# A helical minibinder on a wheat ubiquitin-like protein

A histidine, with a ring able both to hydrogen-bond and to lie against nonpolar groups, sits on a strand of our target, a ubiquitin-like domain-containing protein from wheat (Triticum aestivum). We approach it with a 77-residue minibinder. All structures and binding effects here come from computation, and none is an experimental measurement.

Target sequence: MWIVIEDFFGKKIALEVNASDTIDSVKAKIQEQDGARPDDQHLVFACKELEDCRTLAEYKIQKGSTLYMHVLGKYIHVDVSGNFVRVRLEGSDTVADVKAKIEAREGVPAARQELWSGLKRLEENSRTLADYGVERDSCLCLKVCPTPGVHQ

Starting binder: SKKKRLTKRELKRIKKLLKDFYKKLLKVGKNGKIVMKLYDEMEDEVYDVAEEIEDEEEMMKKAKKVMEKYVEKVKSQ

This is the structural model for those sequences.
């Protein structure tokens, strides 16, 4: 049977599924088409968050049903000298895009910015945060370099 | 200029409160699309309040009032 997955922005994905499929298996199919990791997916039907181990049949999901996919935390927070700045993530923002948003808010030139996710430095400005495995609603650390481009 | 940075403690408290109220909105809501739209608006308003109010306890109190307003909006749908 076919169901529809609708995300927060109104984008729709059609999936071919069976009533016996687990929510976990549905999330894996969504990852194949959309790239969103199953752990970041929150599926809702009839105002219930769907549990991974249950089946579509247990929730009475039928052909043509719409499931809503929500990714909590459309923001990341960047630690700037011990305090946090809110940055809105849009689409597939790159490291460069995030640095530009930080510059617009904090005045720190993007070329002097060094972003870290835990112990991993986000070295390639053209790569997306998703490419680096940065989760939504996570925190980054900002380090400010003394000389533009020296470590880039 | 007017936007304060959040402390680690403030950020943790807000994220927890938002998570708790997301579940509350789902519990009282009748339409998942409307719940998600209103959650998105609530999150924006909560962070806007958090970035305007310096005193942590005053900020948390007002953030909670915003969230309760959205609970009532969802109930009225």
């Amino acid at each position: 049977m076919w169901i529809v997955i609708e995300d927060f922005f109104g984008k729709k994905i059609a999936l071919e599924v069976n009533a016996s499929d687990t929510i976990d298996s549905v999330k894996a199919k969504i990852q194949e088409q959309d790239g969103a990791r199953p752990d970041d997916q929150h599926l809702v039907f009839a105002c219930k968050e769907l549990e991974d181990c249950r089946t579509l049949a247990e929730y009475k999901i039928q052909k043509g049903s719409t499931l809503y996919m929500h990714v909590l935390g459309k923001y990341i927070h960047v630690d700037v000298s011990g305090n946090f700045v809110r940055v809105r993530l849009e689409g597939s923002d790159t490291v460069a895009d995030v640095k530009a948003k930080i510059e617009a808010r904090e005045g720190v030139p993007a070329a002097r910015q060094e972003l870290w996710s835990g112990l991993k430095r986000l070295e390639e400005n053209s790569r997306t945060l998703a490419d680096y495995g940065v989760e939504r609603d996570s925190c980054l650390c900002l380090k400010v370099c003394p000389t533009p481009g020296v470590h880039q | 200029s007017k936007k304060k940075r959040l402390t680690k403690r403030e950020l943790k408290r807000i994220k927890k409160l938002l998570k708790d109220f997301y579940k509350k909105l789902l519990k009282v809501g009748k339409n998942g699309k409307i719940v998600m739209k209103l959650y998105d608006e609530m999150e924006d308003e909560v962070y806007d309040v958090a970035e305007e109010i310096e005193d942590e306890e005053e900020m948390m109190k007002k953030a909670k009032k915003v969230m309760e307003k959205y609970v009532e909006k969802v109930k009225s749908q």

That histidine is the target's H70. The binder meets the site with an N-terminal loop and two helices. Each variant is built on, and compared with, the best design so far, which we call the template. Mutations always belong to the binder.

## N31D and G32E

This variant should bind the target more tightly than the template, the model predicts. G32, in helix 2, only grazes the target. E32 lies against target V44, A46, C47 and Y68, hydrogen-bonds to the A46 and C47 backbone, and makes a backbone hydrogen bond with H70. Binder Y22 also gains a hydrogen bond to target H70. Loop position 31 remains peripheral, so the glutamate is the likelier contributor. Both mutations enter the template.

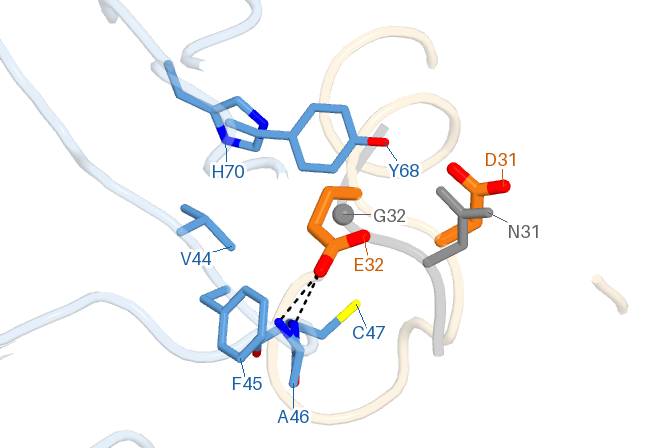
G32E and N31D near target V44, A46, C47, Y68 and H70, with old side chains gray, new ones orange and target residues blue. The close-ups each come from a single predicted structure, whose polar contacts are dashed; the discussion ignores those that don't recur across predictions.

## L6R and E32D

According to the structural model, this pair greatly decreases binding. The shorter D32 keeps its bonds to the target's A46 and C47 backbone but loses V44 and H70. In the N-terminal loop, R6 lacks the backbone hydrogen bond that L6 makes with target F84, and binder K3 and K4 release target R105. Either mutation could be responsible.

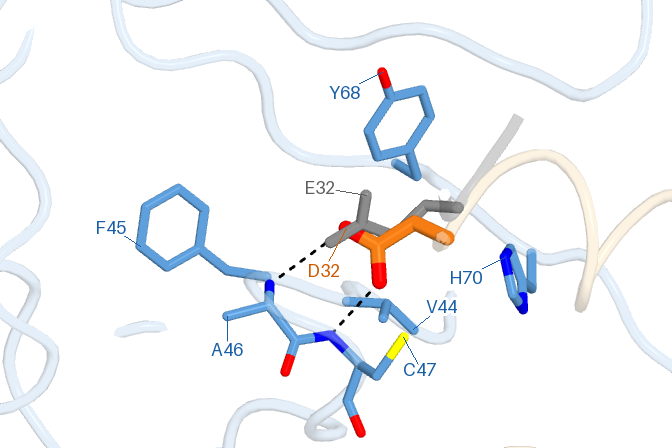
E32D beside target V44, A46, C47, Y68 and H70.

## K15L, M36R and E43M

This trio, compared with the template, is predicted to enhance affinity. In helix 2, M36 offers only nonpolar contact, whereas R36 forms a salt bridge with target E6 and hydrogen-bonds to the backbone of E6, D7 and M69. Arginine's several donors plausibly suit these backbone carbonyls. M43 trades target Y75 for L72, while L15, in helix 1, gives up a salt bridge and hydrogen bond to target D137. The credit cannot be divided, and all three are carried forward.

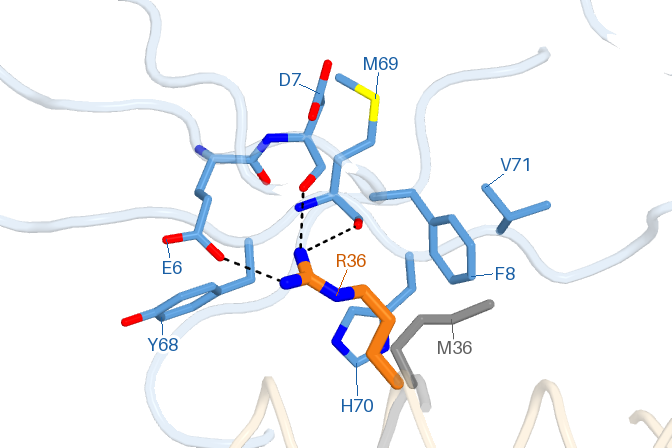
M36R among target E6, D7, F8, M69 and H70.

## K3P and M43E

This variant is expected to bind about as well as the template, which we keep. P3 still touches target R105 and removes a positive charge near R86. E43 hydrogen-bonds to the target's K74 backbone but sits near the negative D137. These effects may offset each other, or both positions may be tolerant.

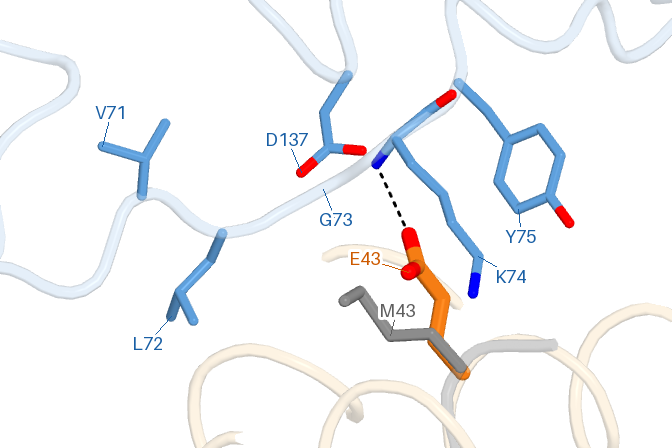
M43E near target L72, K74, Y75 and D137.

## K3N and Y22F

In the structural model, these mutations weaken binding sharply. Y22, in helix 1, contacts target H42, E49, H70 and L72 and hydrogen-bonds to H70. Without the hydroxyl, F22 loses that bond along with H42 and E49. This suggests a role for tyrosine's polar tip, although N3 also loosens contact with target R105.

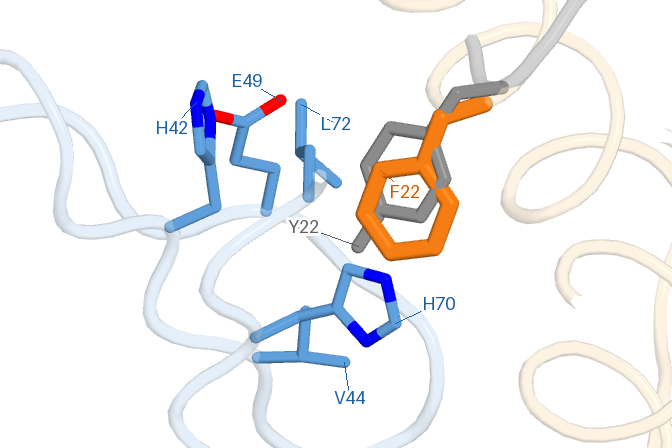
Y22F beside target H42, E49, H70 and L72.

## L11F and E51R

Relative to the template, this pair is predicted to reduce affinity greatly. No reliable pose emerges, so we can reason only from the template. There, L11 in helix 1 fits against target H77 and F84, where a ring may be too bulky. E51 in helix 2 forms salt bridges with target R86 and R105, which an arginine would probably repel.

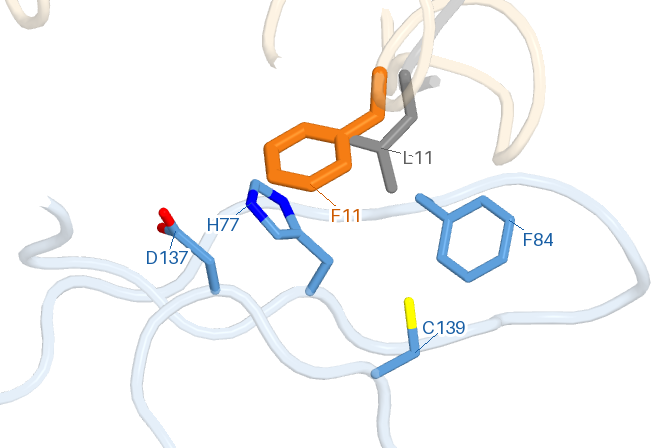
L11F, overlaid on the template's pose, near target H77 and F84.

## L6R and E51K

We expect this variant to bind far less tightly, and its placement is uncertain. K51 again brings positive charge toward target R86 and R105. R6 may disturb the backbone pairing with target F84, as the earlier L6R variant suggests.

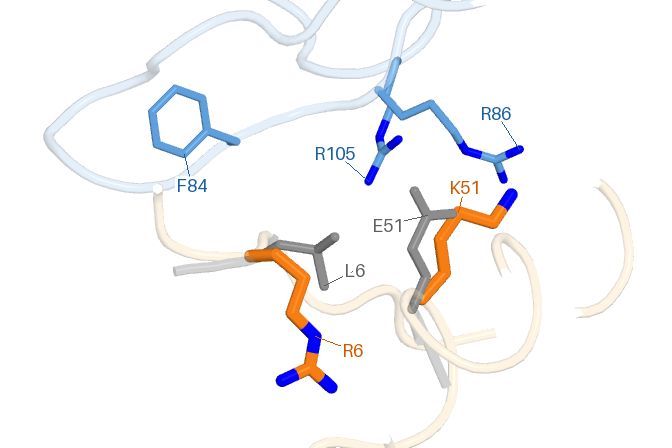
E51K and L6R, overlaid on the template's pose, near target F84, R86 and R105.

## E32G and R36K

The model indicates a large decrease in binding and offers no dependable pose. Glycine removes the side chain that reaches target A46 and C47. Lysine keeps the charge of R36, but its single amino group probably cannot bridge the target's E6, D7 and M69 backbone.

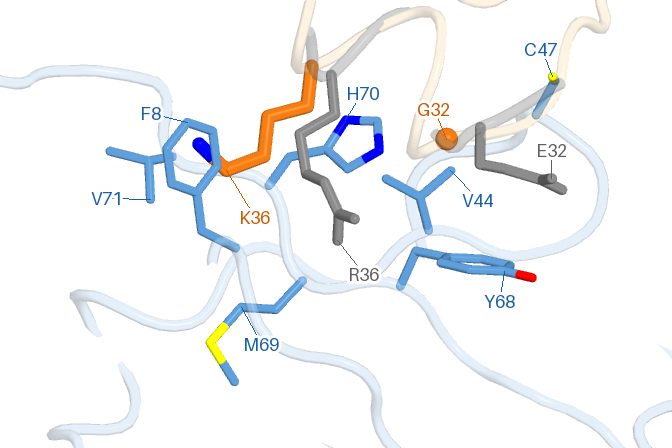
R36K and E32G, overlaid on the template's pose, near target F8, C47, Y68, M69 and H70.

## K8N and Y22V

These helix 1 mutations are predicted to lower affinity substantially. N8 touches target F84 as K8 does. V22, however, only brushes target L72, and binder E32 and V35 also lose their contacts with target H70. The loss of tyrosine is therefore the more plausible cause.

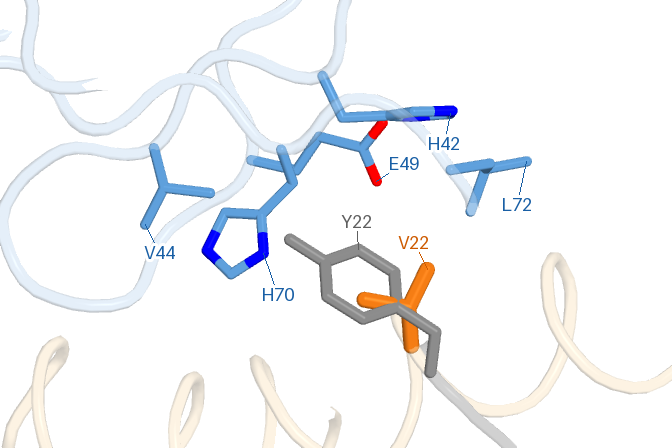
Y22V near target H42, E49, H70 and L72.

## L26W, K30E and Y47F

This variant should bind much more weakly, by prediction, and cannot be placed with confidence. Tryptophan may crowd target C47 and E49, which L26 in helix 1 touches. F47, in helix 2, lacks the hydroxyl available for the bond to target H77. Loop residue K30 has too little contact to explain much.

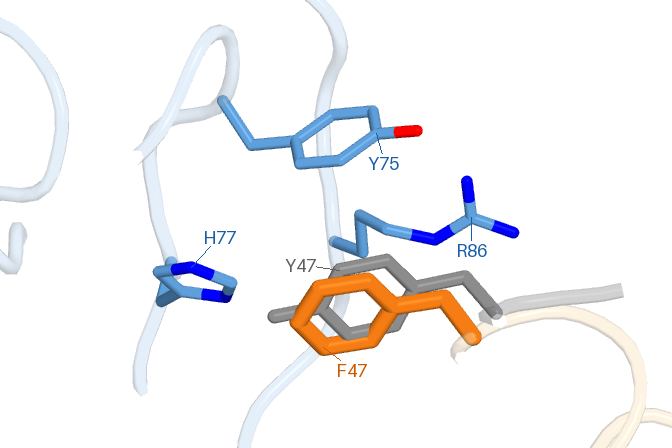
Y47F beside target Y75, H77 and R86.

## K33V, M43W and Y47H

According to the model, this helix 2 trio decreases binding greatly, leaving the pose unresolved. V33 shortens a side chain lying on target Y68, and W43 adds bulk by L72 and K74. Histidine may be too small to span target Y75, H77 and R86 as Y47 does.

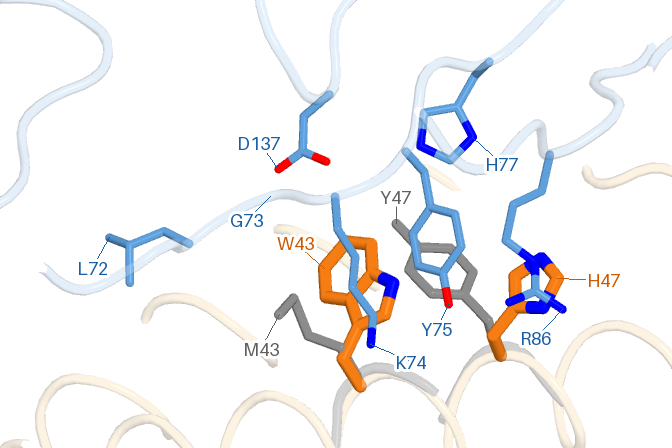
M43W and Y47H, overlaid on the template's pose, near target L72, K74, Y75, H77 and R86.

## D31I, V35L and D40A

Against the template, this set is predicted to cost much affinity, with no trustworthy pose. In helix 2, A40 cannot keep the salt bridge from D40 to target K74, and L35 enlarges a residue already touching target H70. The slight contact at position 31 offers little explanation.

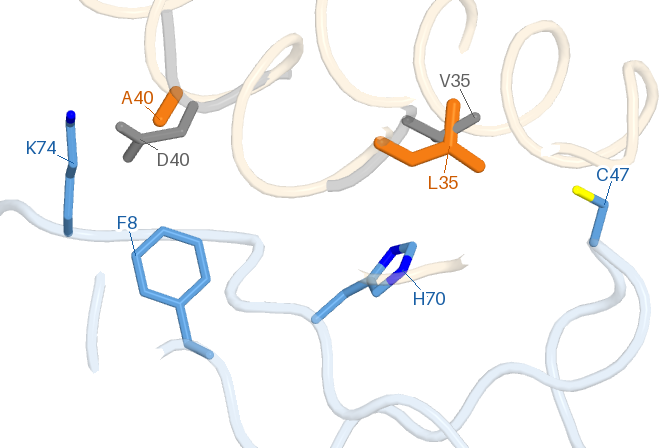
D40A and V35L, overlaid on the template's pose, near target F8, H70 and K74.

## R36K, Y39K and E51Q

This variant is expected to bind far less tightly, and its position is in doubt. Along helix 2, K36 offers fewer donors, K39 replaces a ring resting on target L72, and Q51 removes the charge facing target R86 and R105. Any of these could matter.

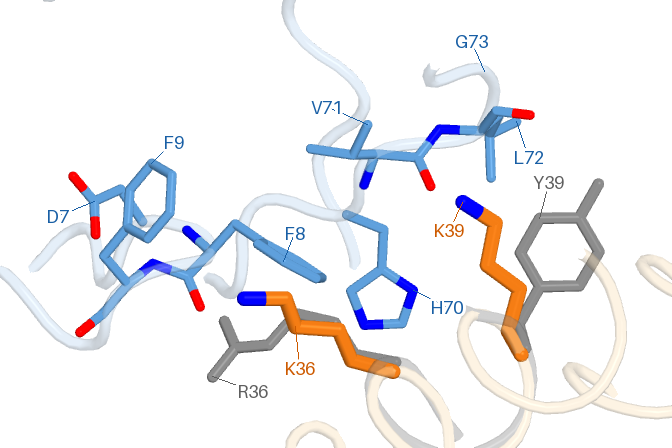
R36K and Y39K, overlaid on the template's pose, near target D7, F8, H70 and L72.

## K4L, L6H and L26Y

The model has these mutations decreasing binding steeply, without a settled pose. K4 hardly meets the target, but H6 may upset the loop's pairing with target F84. Y26, like tryptophan before it, may be too large beside target C47 and E49.

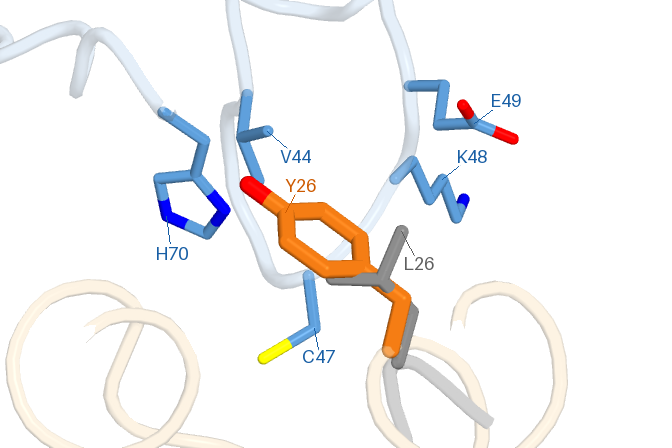
L26Y, overlaid on the template's pose, near target V44, C47 and E49.

## D31N, E32G and K33E

This combination is predicted to reduce affinity. It restores the starting residues at 31 and 32. G32 keeps the backbone bond to target H70 but loses V44, A46, C47 and Y68. E33 leaves target Y68 and sits near the like-charged E6. The result supports a role for E32, though repulsion may contribute.

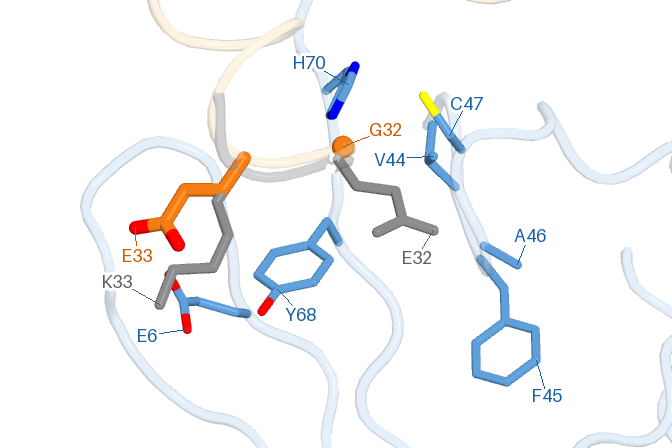
E32G and K33E near target E6, V44, A46, C47, Y68 and H70.

## S1W and Y22L

This variant should bind much less tightly in the model, which finds no convincing pose. S1 has no steady contact with the target, so suspicion falls on L22. Like phenylalanine and valine, leucine has no side-chain group to hydrogen-bond with target H70.

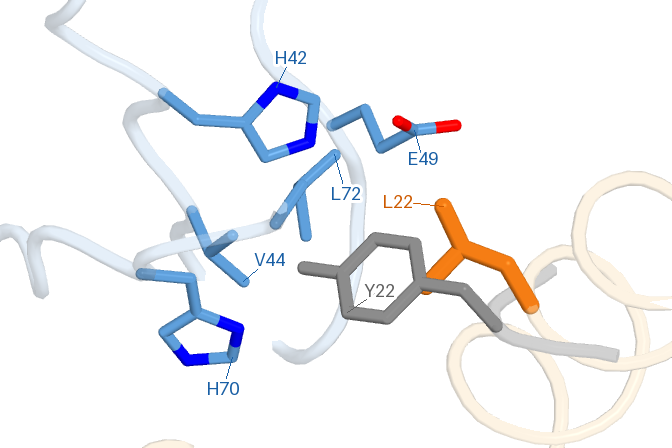
Y22L, overlaid on the template's pose, near target H42, E49, H70 and L72.

## What the target asks of a binder

The best design carries K15L, N31D, G32E, M36R and E43M. It is predicted to bind far better than the start, with a confidently modelled interface.

Final binder: SKKKRLTKRELKRILKLLKDFYKKLLKVGKDEKIVRKLYDEMMDEVYDVAEEIEDEEEMMKKAKKVMEKYVEKVKSQ

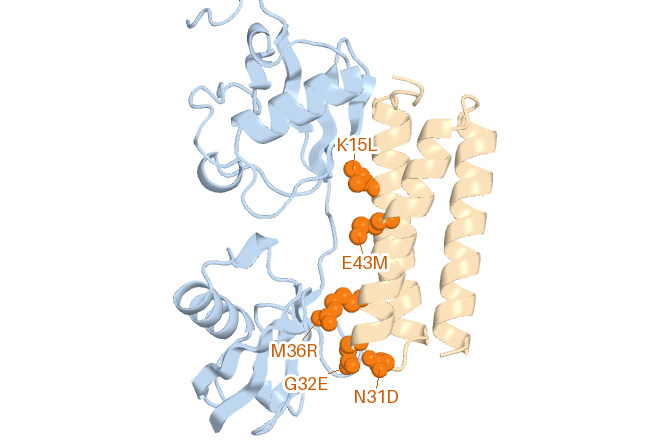
The final complex, with the target pale blue, the binder pale orange and side chains that differ from the start as orange spheres.

Every variant combines mutations, so individual preferences remain inferences. Around target H70, the predictions favor long side chains with polar ends: tyrosine at binder position 22, glutamate at 32 to reach the target's A46 and C47 backbone, and arginine at 36 for target E6 and the nearby backbone.

Elsewhere they favor acids at binder 40 and 51, facing target K74, R86 and R105, and tyrosine at 47 against target H77. Leucine suits binder 6, where the backbone pairs with target F84, as well as 11 and 26. Positions 3 and 43 appear to allow some choice.

The predictions argue against removing the hydroxyl at 22, shortening 32, exchanging arginine for lysine at 36, placing rings at 11 or 26, and bringing positive charge to 51.